Minibinder design against cyclic pyranopterin monophosphate synthase

The binder covers a mostly helical surface of cyclic pyranopterin monophosphate synthase, where isoleucine and methionine side chains lie among lysines and other polar residues, and it extends onto the neighbouring loops. It is a minibinder of 84 residues with three helices. All structures and outcomes described here are computed predictions, and none comes from an experiment.

Target sequence: MQLTHLNKQNNPTMVDVSDKHITTREAYASGVISMSEQAFESAINHTGKKGPITQTAIIAAIMGSKKTSEIIPMCHPLMINKINVDITPNPAEHSITLGVLVKCEGKTGVEMEALTGVSIGLLTIYDMLKAIDKSMVISDIALQSKSGGKSGDFVREDS

Starting binder: GKEEKRQKIYDAAVEFMKEAFRELFEEQEFPFADRDEMADELVEVFDDSLRELASQEFKSIEEGIEVAKKLAEKEKEELKEGLN

Structure prediction before any mutation:
Amino acid sequence: MQLTHLNKQNNPTMVDVSDKHITTREAYASGVISMSEQAFESAINHTGKKGPITQTAIIAAIMGSKKTSEIIPMCHPLMINKINVDITPNPAEHSITLGVLVKCEGKTGVEMEALTGVSIGLLTIYDMLKAIDKSMVISDIALQSKSGGKSGDFVREDS
Amino acid sequence: GKEEKRQKIYDAAVEFMKEAFRELFEEQEFPFADRDEMADELVEVFDDSLRELASQEFKSIEEGIEVAKKLAEKEKEELKEGLN
């Protein structure tokens, strides 16, 4: 088994994609932020549509996905076609699940873009609620599915 | 020449997208005190897309500007869908 992004001298390098075909590539990742009841009510308690905290997290997730190559040292810049962000509150647990689906036409997968978007979106929720709850926990950031690569599709199974 | 044409189309694309995102953030009553600055920062993450659009072969500067306007409206609508 060989780690990606290491050359023959075990030093960091970008993955060589010169022999790969352009395909439609997708990745979906998700993560969770858990908080107090008071923070949770602040996060979701707005009249009508999605509240300003969740809307801000959606913007941040999009920005994080598109800025992945500036943040993750071995990632190539990509022309991302579409980013969908979903936010699912879990009232019984006082938690919020944030998911990011990334679609791209290209030679490399977009799992890092999805994971980065999730991470930045969740950090944004933390930042906006930290005055209320400093004990919030971000957890379970994981790739849930991907498709379109030569290594095959991946779908995470619940354990 | 060709580079001046690309630059005019790119500049227009940037301005159209800034206007589109500023309008959306105002419509959504986005909570940041400086909505326009946040919208403009968001446009920056589309810069590769805007440069690729400007590099396309268009019959005229006017055609390129119209395509740039359509791109900005498309991105605005996609973002609006995600926020709702």

Each mutant is made from, and compared with, the working design, meaning the best binder so far. All swaps are in the binder.

1. The swap p.Phe46Leu replaces a helix 2 ring that rests against target Lys66. The mutant is inferior by the score and is dropped. No reliable pose is predicted for it. Leucine is also hydrophobic, so the size or flat face of the ring may be what suits the lysine's long hydrocarbon stem.

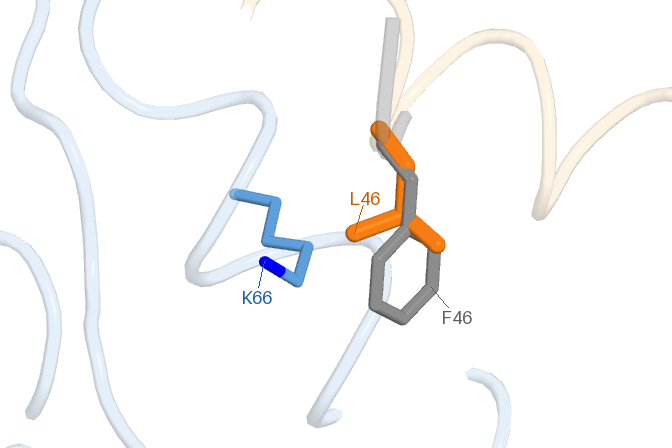
The swap p.Phe46Leu overlaid on the earlier pose near target Lys66, with the old side chain gray, the new one orange and the target blue. Throughout, dashed lines are the polar contacts of just the one model drawn; only those that persist from model to model count as bonds in the text.

2. In p.Val45Gln + p.Gly82Leu, the helix 2 valine lies against target Met63, Lys66 and Lys67, and the helix 3 glycine hydrogen-bonds through its backbone to target Lys50. By the score this pair is inferior, and the binder cannot be placed with confidence. Glutamine may be too polar or leucine too bulky, but their effects cannot be separated.

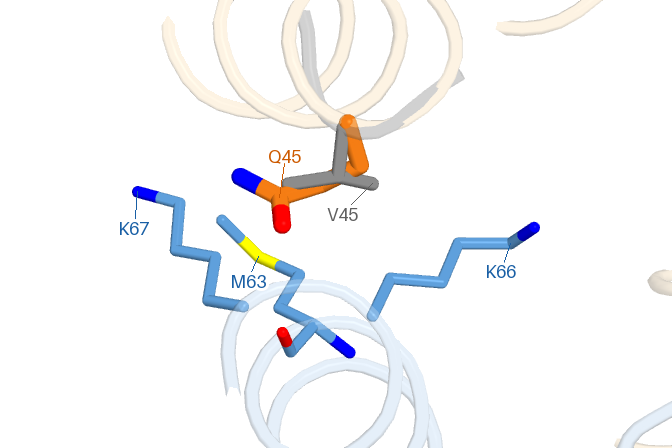
The swap p.Val45Gln overlaid on the earlier pose, with target Met63, Lys66 and Lys67.

3. The swap p.Gly82Ala adds a methyl group to the residue whose backbone bonds to target Lys50. This mutant is superior by the score and becomes the working design. The hydrogen bond persists and no new contact explains the gain. Alanine favors helices more than glycine does, so it may steady the end of helix 3.

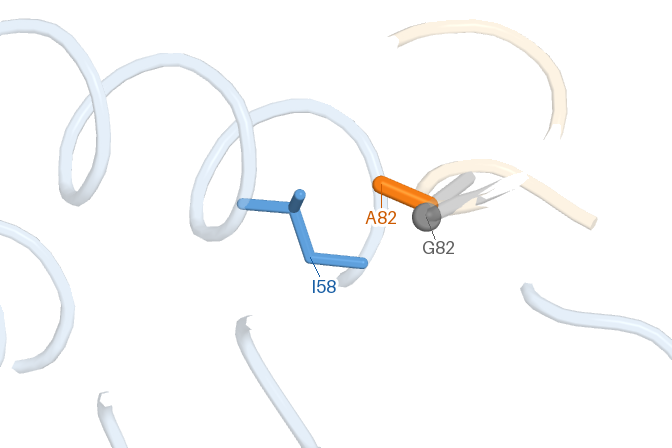
The swap p.Gly82Ala beside target Ile58.

4. Mutant p.Phe25Glu + p.Glu41Tyr changes a helix 1 ring that sits on target Ile59 and a helix 2 glutamate that grazes target Met63. It is far inferior by the score and yields no dependable pose. Putting a charge against the hydrophobic isoleucine is a likely cost, although the tyrosine may contribute.

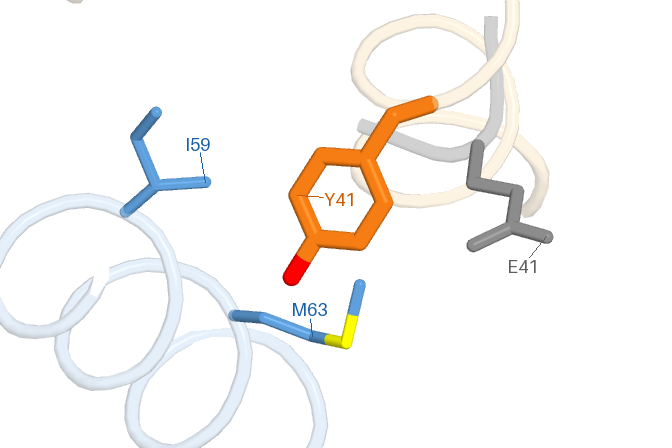
The swap p.Glu41Tyr with target Ile59 and Met63.

5. The swap p.Phe32Ser removes a helix 2 ring that, in the working design, only brushes target Pro52 and Thr56. The result is far inferior by the score, with the binder's placement left uncertain. Such light contacts do not explain so large a loss; serine may support the local fold poorly.

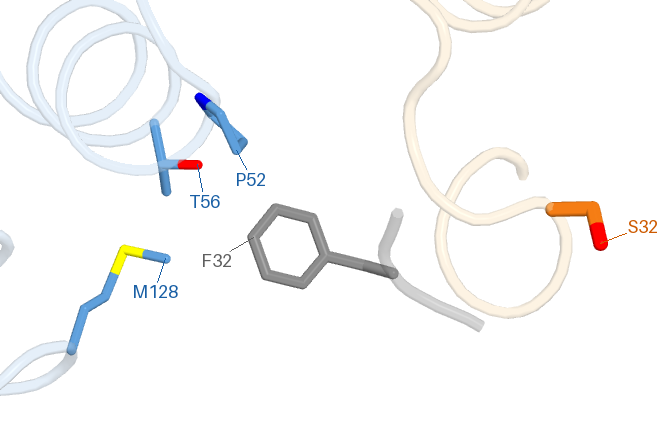
The swap p.Phe32Ser overlaid on the earlier pose, with target Pro52, Thr56 and Met128.

6. Both swaps in p.Val45Ala + p.Ser49Asn fall in helix 2, where the valine meets target Met63, Lys66 and Lys67 and the serine just reaches target Met79. The pair is superior by the score and is carried forward. Ala45 keeps the valine's partners, while Asn49 hydrogen-bonds to Lys66 and lies against Met79. The longer polar side chain may reach the lysine more easily, and alanine may let the helix settle, but neither swap is tested alone.

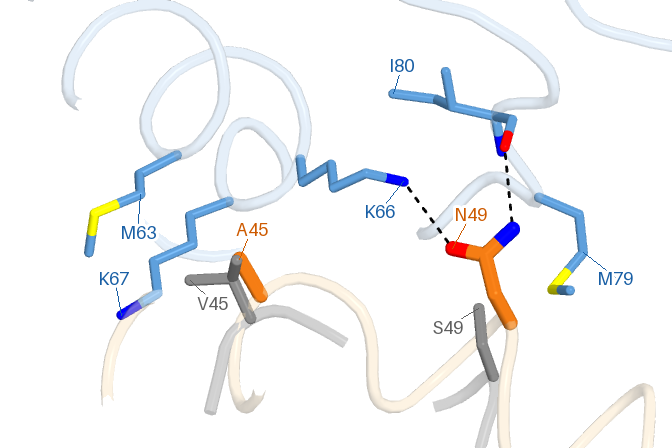
The swaps p.Val45Ala + p.Ser49Asn with target Met63, Lys66, Lys67, Met79 and Ile80.

7. In p.Gln28Val + p.Phe32Glu, the helix 1 glutamine hydrogen-bonds to target Gln55, and the phenylalanine now rests on target Pro52 and Met128. The mutant proves superior by the score and takes over as the working design. Val28 bonds to Gln55 through its backbone, and Glu32 has no lasting target contact. Binder Leu79 gains target Ile62, while binder Ala45 loses target Lys67. The ring at 32 is thus dispensable in this setting. Glutamate may suit the start of helix 2 better than serine does, or Val28 may compensate.

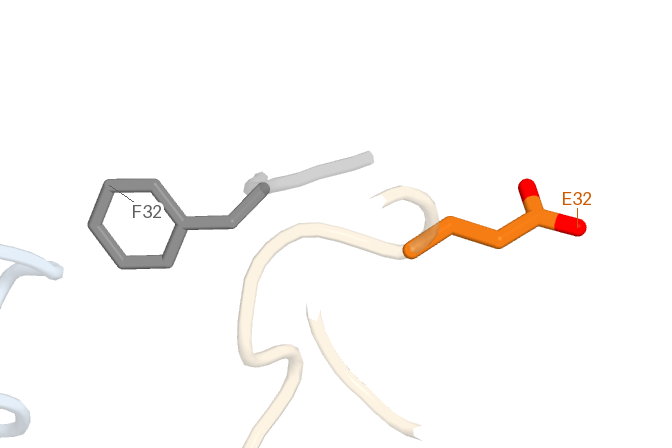
The swap p.Phe32Glu, with the old binder overlaid on the new pose and no target residue close enough to draw.

8. Mutant p.Phe46Ile + p.Leu83Phe alters the ring on target Lys66 and a helix 3 leucine that nestles against target Gln55, Ile58 and Ile59, with a backbone hydrogen bond to Gln55. By the score it is far inferior, and no trustworthy pose emerges. Both positions stay hydrophobic, which suggests that shape matters at one or both.

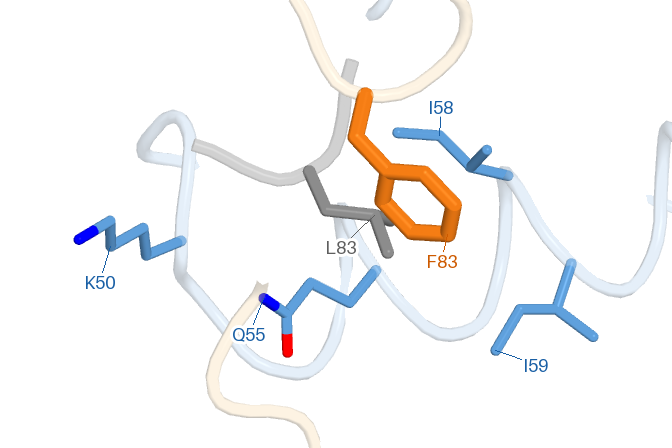
The swap p.Leu83Phe with target Lys50, Gln55, Ile58 and Ile59.

9. The swaps p.Gly1Ser + p.Phe16Leu affect the binder's first residue and helix 1, at sites without steady target contact. The mutant is about level by the score and is not kept. The new residues also stay off the target. Packing of binder Phe30 on target Ile59 and of binder Leu79 on target Ile62 lapses, apparently at little cost.

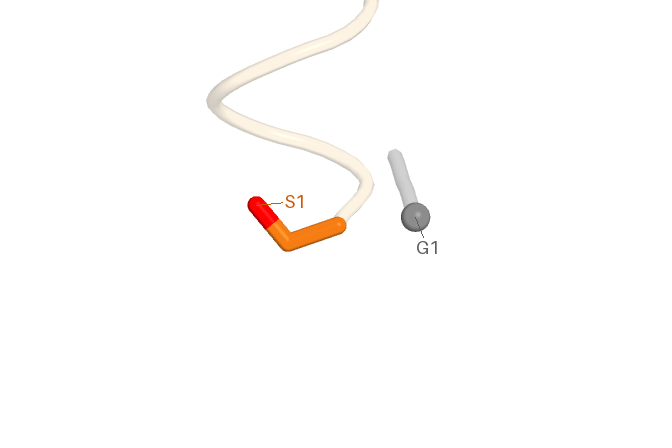
The swap p.Gly1Ser, with no target residue near enough to show.

10. Mutant p.Val28Leu + p.Ala45Val enlarges the valine whose backbone bonds to target Gln55 and the alanine lying on target Met63 and Lys66. It comes out far inferior by the score. Leu28 hardly reaches Gln55, although Val45 regains target Lys67. Binder Pro31 and Met38 come off target Pro52 and Ile59, respectively, and binder Asn49 loses its bond to Lys66. Extra bulk at either site may shift the whole binder.

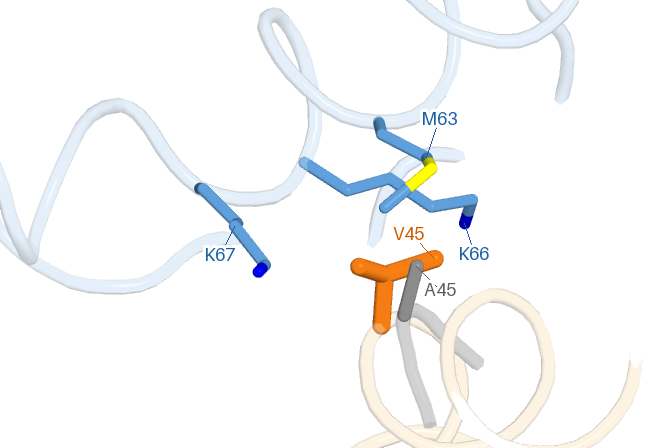
The swap p.Ala45Val with target Met63, Lys66 and Lys67.

11. The swap p.Leu53Phe changes a helix 2 residue with no persistent target partner. By the score the mutant is essentially unchanged, so the working design stays. Phe53 likewise finds no partner, which probably explains the tolerance, and binder Leu79 slips off target Ile62.

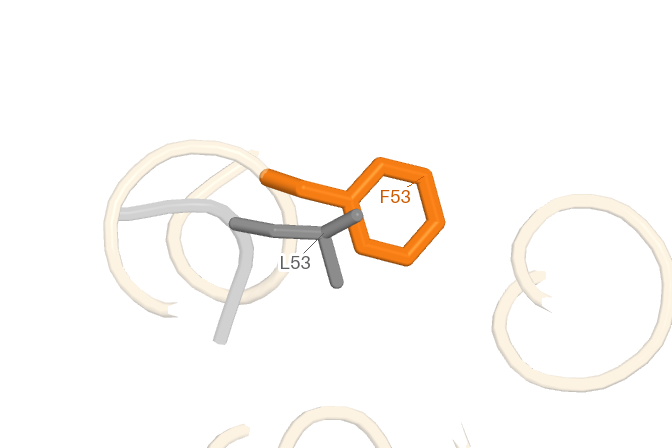
The swap p.Leu53Phe, with no target residue in drawing range.

12. In p.Glu29Asp + p.Ile61Val, the loop glutamate skims target Lys49 and Gln55, and the helix 3 isoleucine makes no steady target contact. This pair roughly ties by the score and is not adopted. Asp29 brushes only Gln55, and Val61 stays clear. Both swaps are conservative and outside the main contact area, so they probably disturb little.

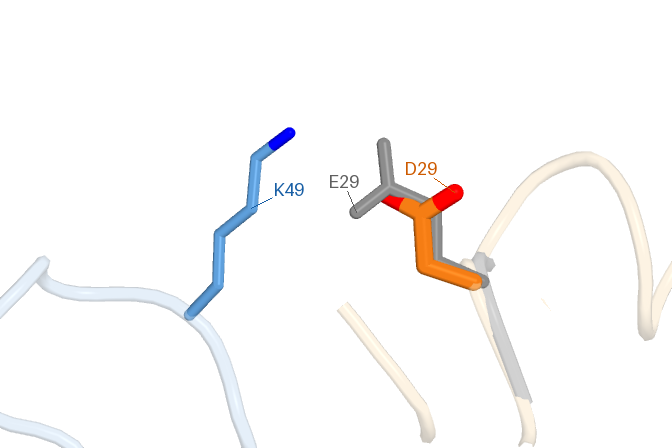
The swap p.Glu29Asp beside target Lys49.

13. Mutant p.Glu29Ile + p.Glu78Ser replaces the same loop glutamate, near target Lys49 and Gln55, and a helix 3 glutamate that grazes target Lys82. It is far inferior by the score and has no reliable pose. Each swap removes a negative charge near a lysine, whereas the tolerated Asp29 retains one. Weaker electrostatic attraction is therefore a plausible cause.

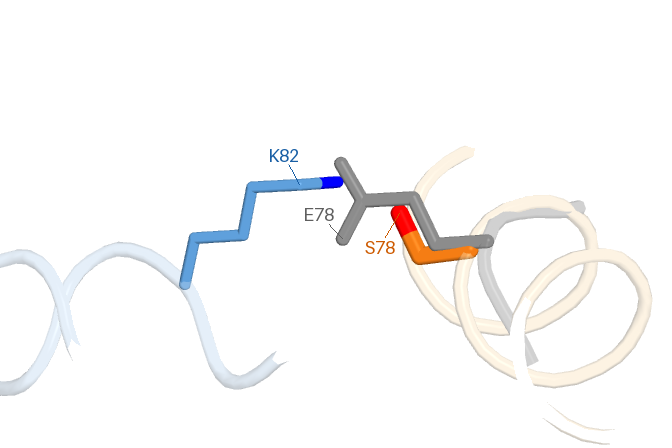
The swap p.Glu78Ser overlaid on the earlier pose, with target Lys82.

14. The helix 2 swaps p.Glu41Ile + p.Phe46Glu replace a glutamate lightly touching target Met63 and the ring on target Lys66. The outcome is far inferior by the score. Ile41 settles on Met63, Glu46 lies along Lys66 and forms a salt bridge with it, and binder Glu75 also pairs with that lysine. However, binder Asn49 loses its hydrogen bond, binder Phe30 and Leu79 leave target Ile59 and Ile62, and binder Asp48 nears the like-charged target Glu70. The salt bridges apparently cannot offset the lost ring and the rearrangement.

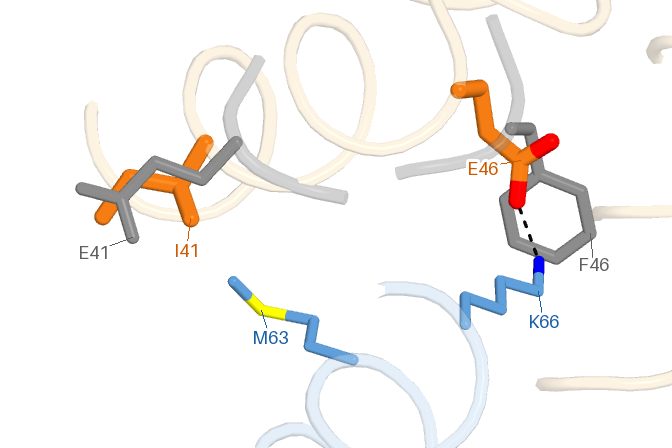
The swaps p.Glu41Ile + p.Phe46Glu with target Met63 and Lys66.

15. In p.Glu52Gln + p.Leu83Asp, the helix 2 glutamate leans on target Met79, and the leucine covers target Gln55, Ile58 and Ile59. By the score the mutant is far inferior, and its position on the target is unresolved. A short, charged aspartate facing isoleucines is the likelier problem, though it is not tested separately.

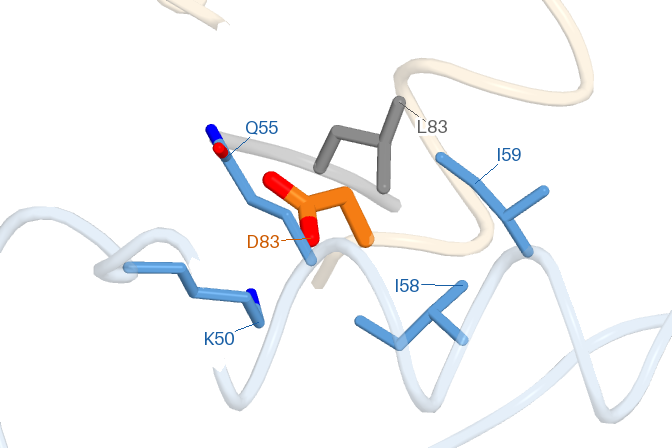
The swap p.Leu83Asp overlaid on the earlier pose, with target Lys50, Gln55, Ile58 and Ile59.

16. Mutant p.Phe30Glu + p.Asp48Phe changes a loop ring lying on target Gln55 and Ile59 and a helix 2 aspartate that skims target Met79. It proves far inferior by the score. Phe48 spreads over target Pro77, Leu78 and Met79, but Glu30 scarcely meets Gln55. The hydrogen bonds from binder Val28 and Asn49 disappear, as does binder Leu79's contact with target Ile62. New packing at the edge seems a poor substitute for cover over the hydrophobic centre.

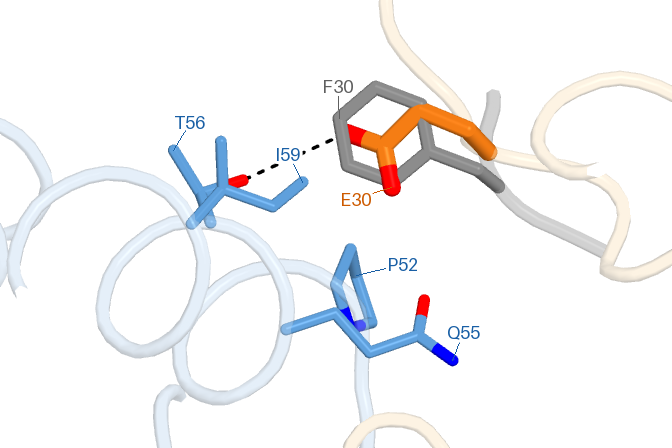
The swap p.Phe30Glu with target Pro52, Gln55, Thr56 and Ile59.

17. The swaps p.Val28Tyr + p.Met38Val replace the valine bonded to target Gln55 and a helix 2 methionine resting on target Ile59. Together they are far inferior by the score. Tyr28 only grazes Gln55, and Val38 only grazes target Met63. Binder Phe30, Pro31 and Leu79 lose target Gln55, Pro52 and Ile62, respectively, while binder Ala45 regains target Lys67. Valine may be too short to reach Ile59, and tyrosine too large for its site.

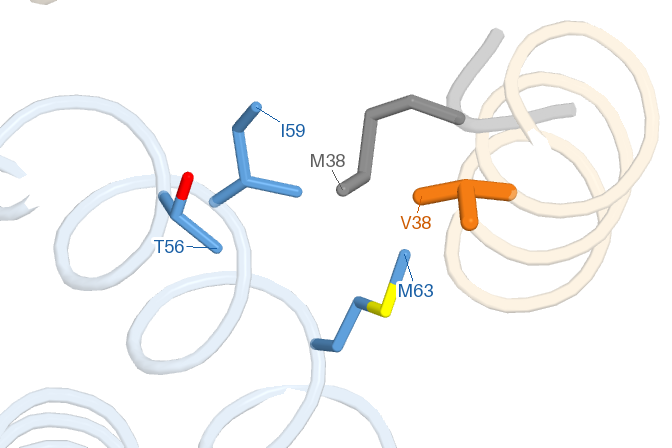
The swap p.Met38Val with target Thr56, Ile59 and Met63.

18. In p.Pro31Lys + p.Asn84Tyr, the loop proline sits against target Pro52, and the terminal asparagine brushes target Gly48, Lys49 and Lys50. This mutant is far inferior by the score. Lys31 holds no steady contact, and Tyr84 merely skims Lys49 and Lys50. Binder Val28 loses its bond to target Gln55, and binder Leu79 leaves target Ile62. Proline may keep the loop in shape, and a positive charge may be unwelcome near the target's lysines, but the tyrosine could share the blame.

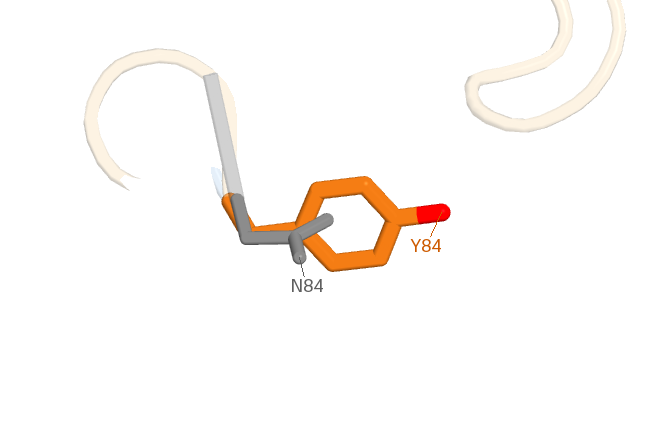
The swap p.Asn84Tyr, with no target residue close enough to appear.

The best design overall is mutant 7, which carries p.Gln28Val + p.Phe32Glu + p.Val45Ala + p.Ser49Asn + p.Gly82Ala. It is far superior to the starting binder by the score, and its interface is predicted with confidence.

Final binder: GKEEKRQKIYDAAVEFMKEAFRELFEEVEFPEADRDEMADELVEAFDDNLRELASQEFKSIEEGIEVAKKLAEKEKEELKEALN

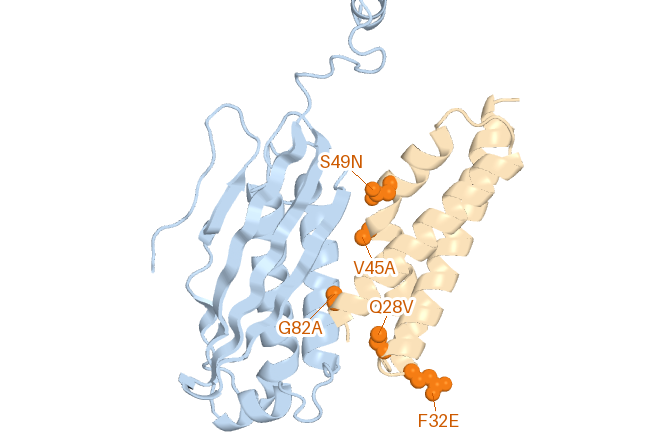
The whole final complex, with the target pale blue, the binder pale orange and side chains that differ from the start as orange spheres.

The predictions favor a binder that covers target Ile58, Ile59 and Met63 with hydrophobic side chains. Binder Phe25, Phe30, Met38, Leu42 and Leu83 all converge on Ile59, and binder Pro31 meets target Pro52 nearby. At target Lys66 they favor the aromatic ring of binder Phe46, accompanied by Asn49 as a hydrogen-bond partner. Asn49 and binder Glu52 also cover target Met79. Compact residues appear to suit binder positions 28, 45 and 82, with the backbones of Val28 and Ala82 bonding to target Gln55 and Lys50. Of these preferences, only Phe46 and Ala82 rest on single swaps; the others are inferred from paired swaps or modelled contacts.

The predictions argue against acidic residues at binder positions 25, 30, 46 and 83, added bulk at 28 and 45, and removing the negative charges at 29 and 78 together. Modest swaps away from the interface make little difference, and new salt bridges or edge contacts are not favored when they come at the expense of the central packing and its surrounding hydrogen bonds.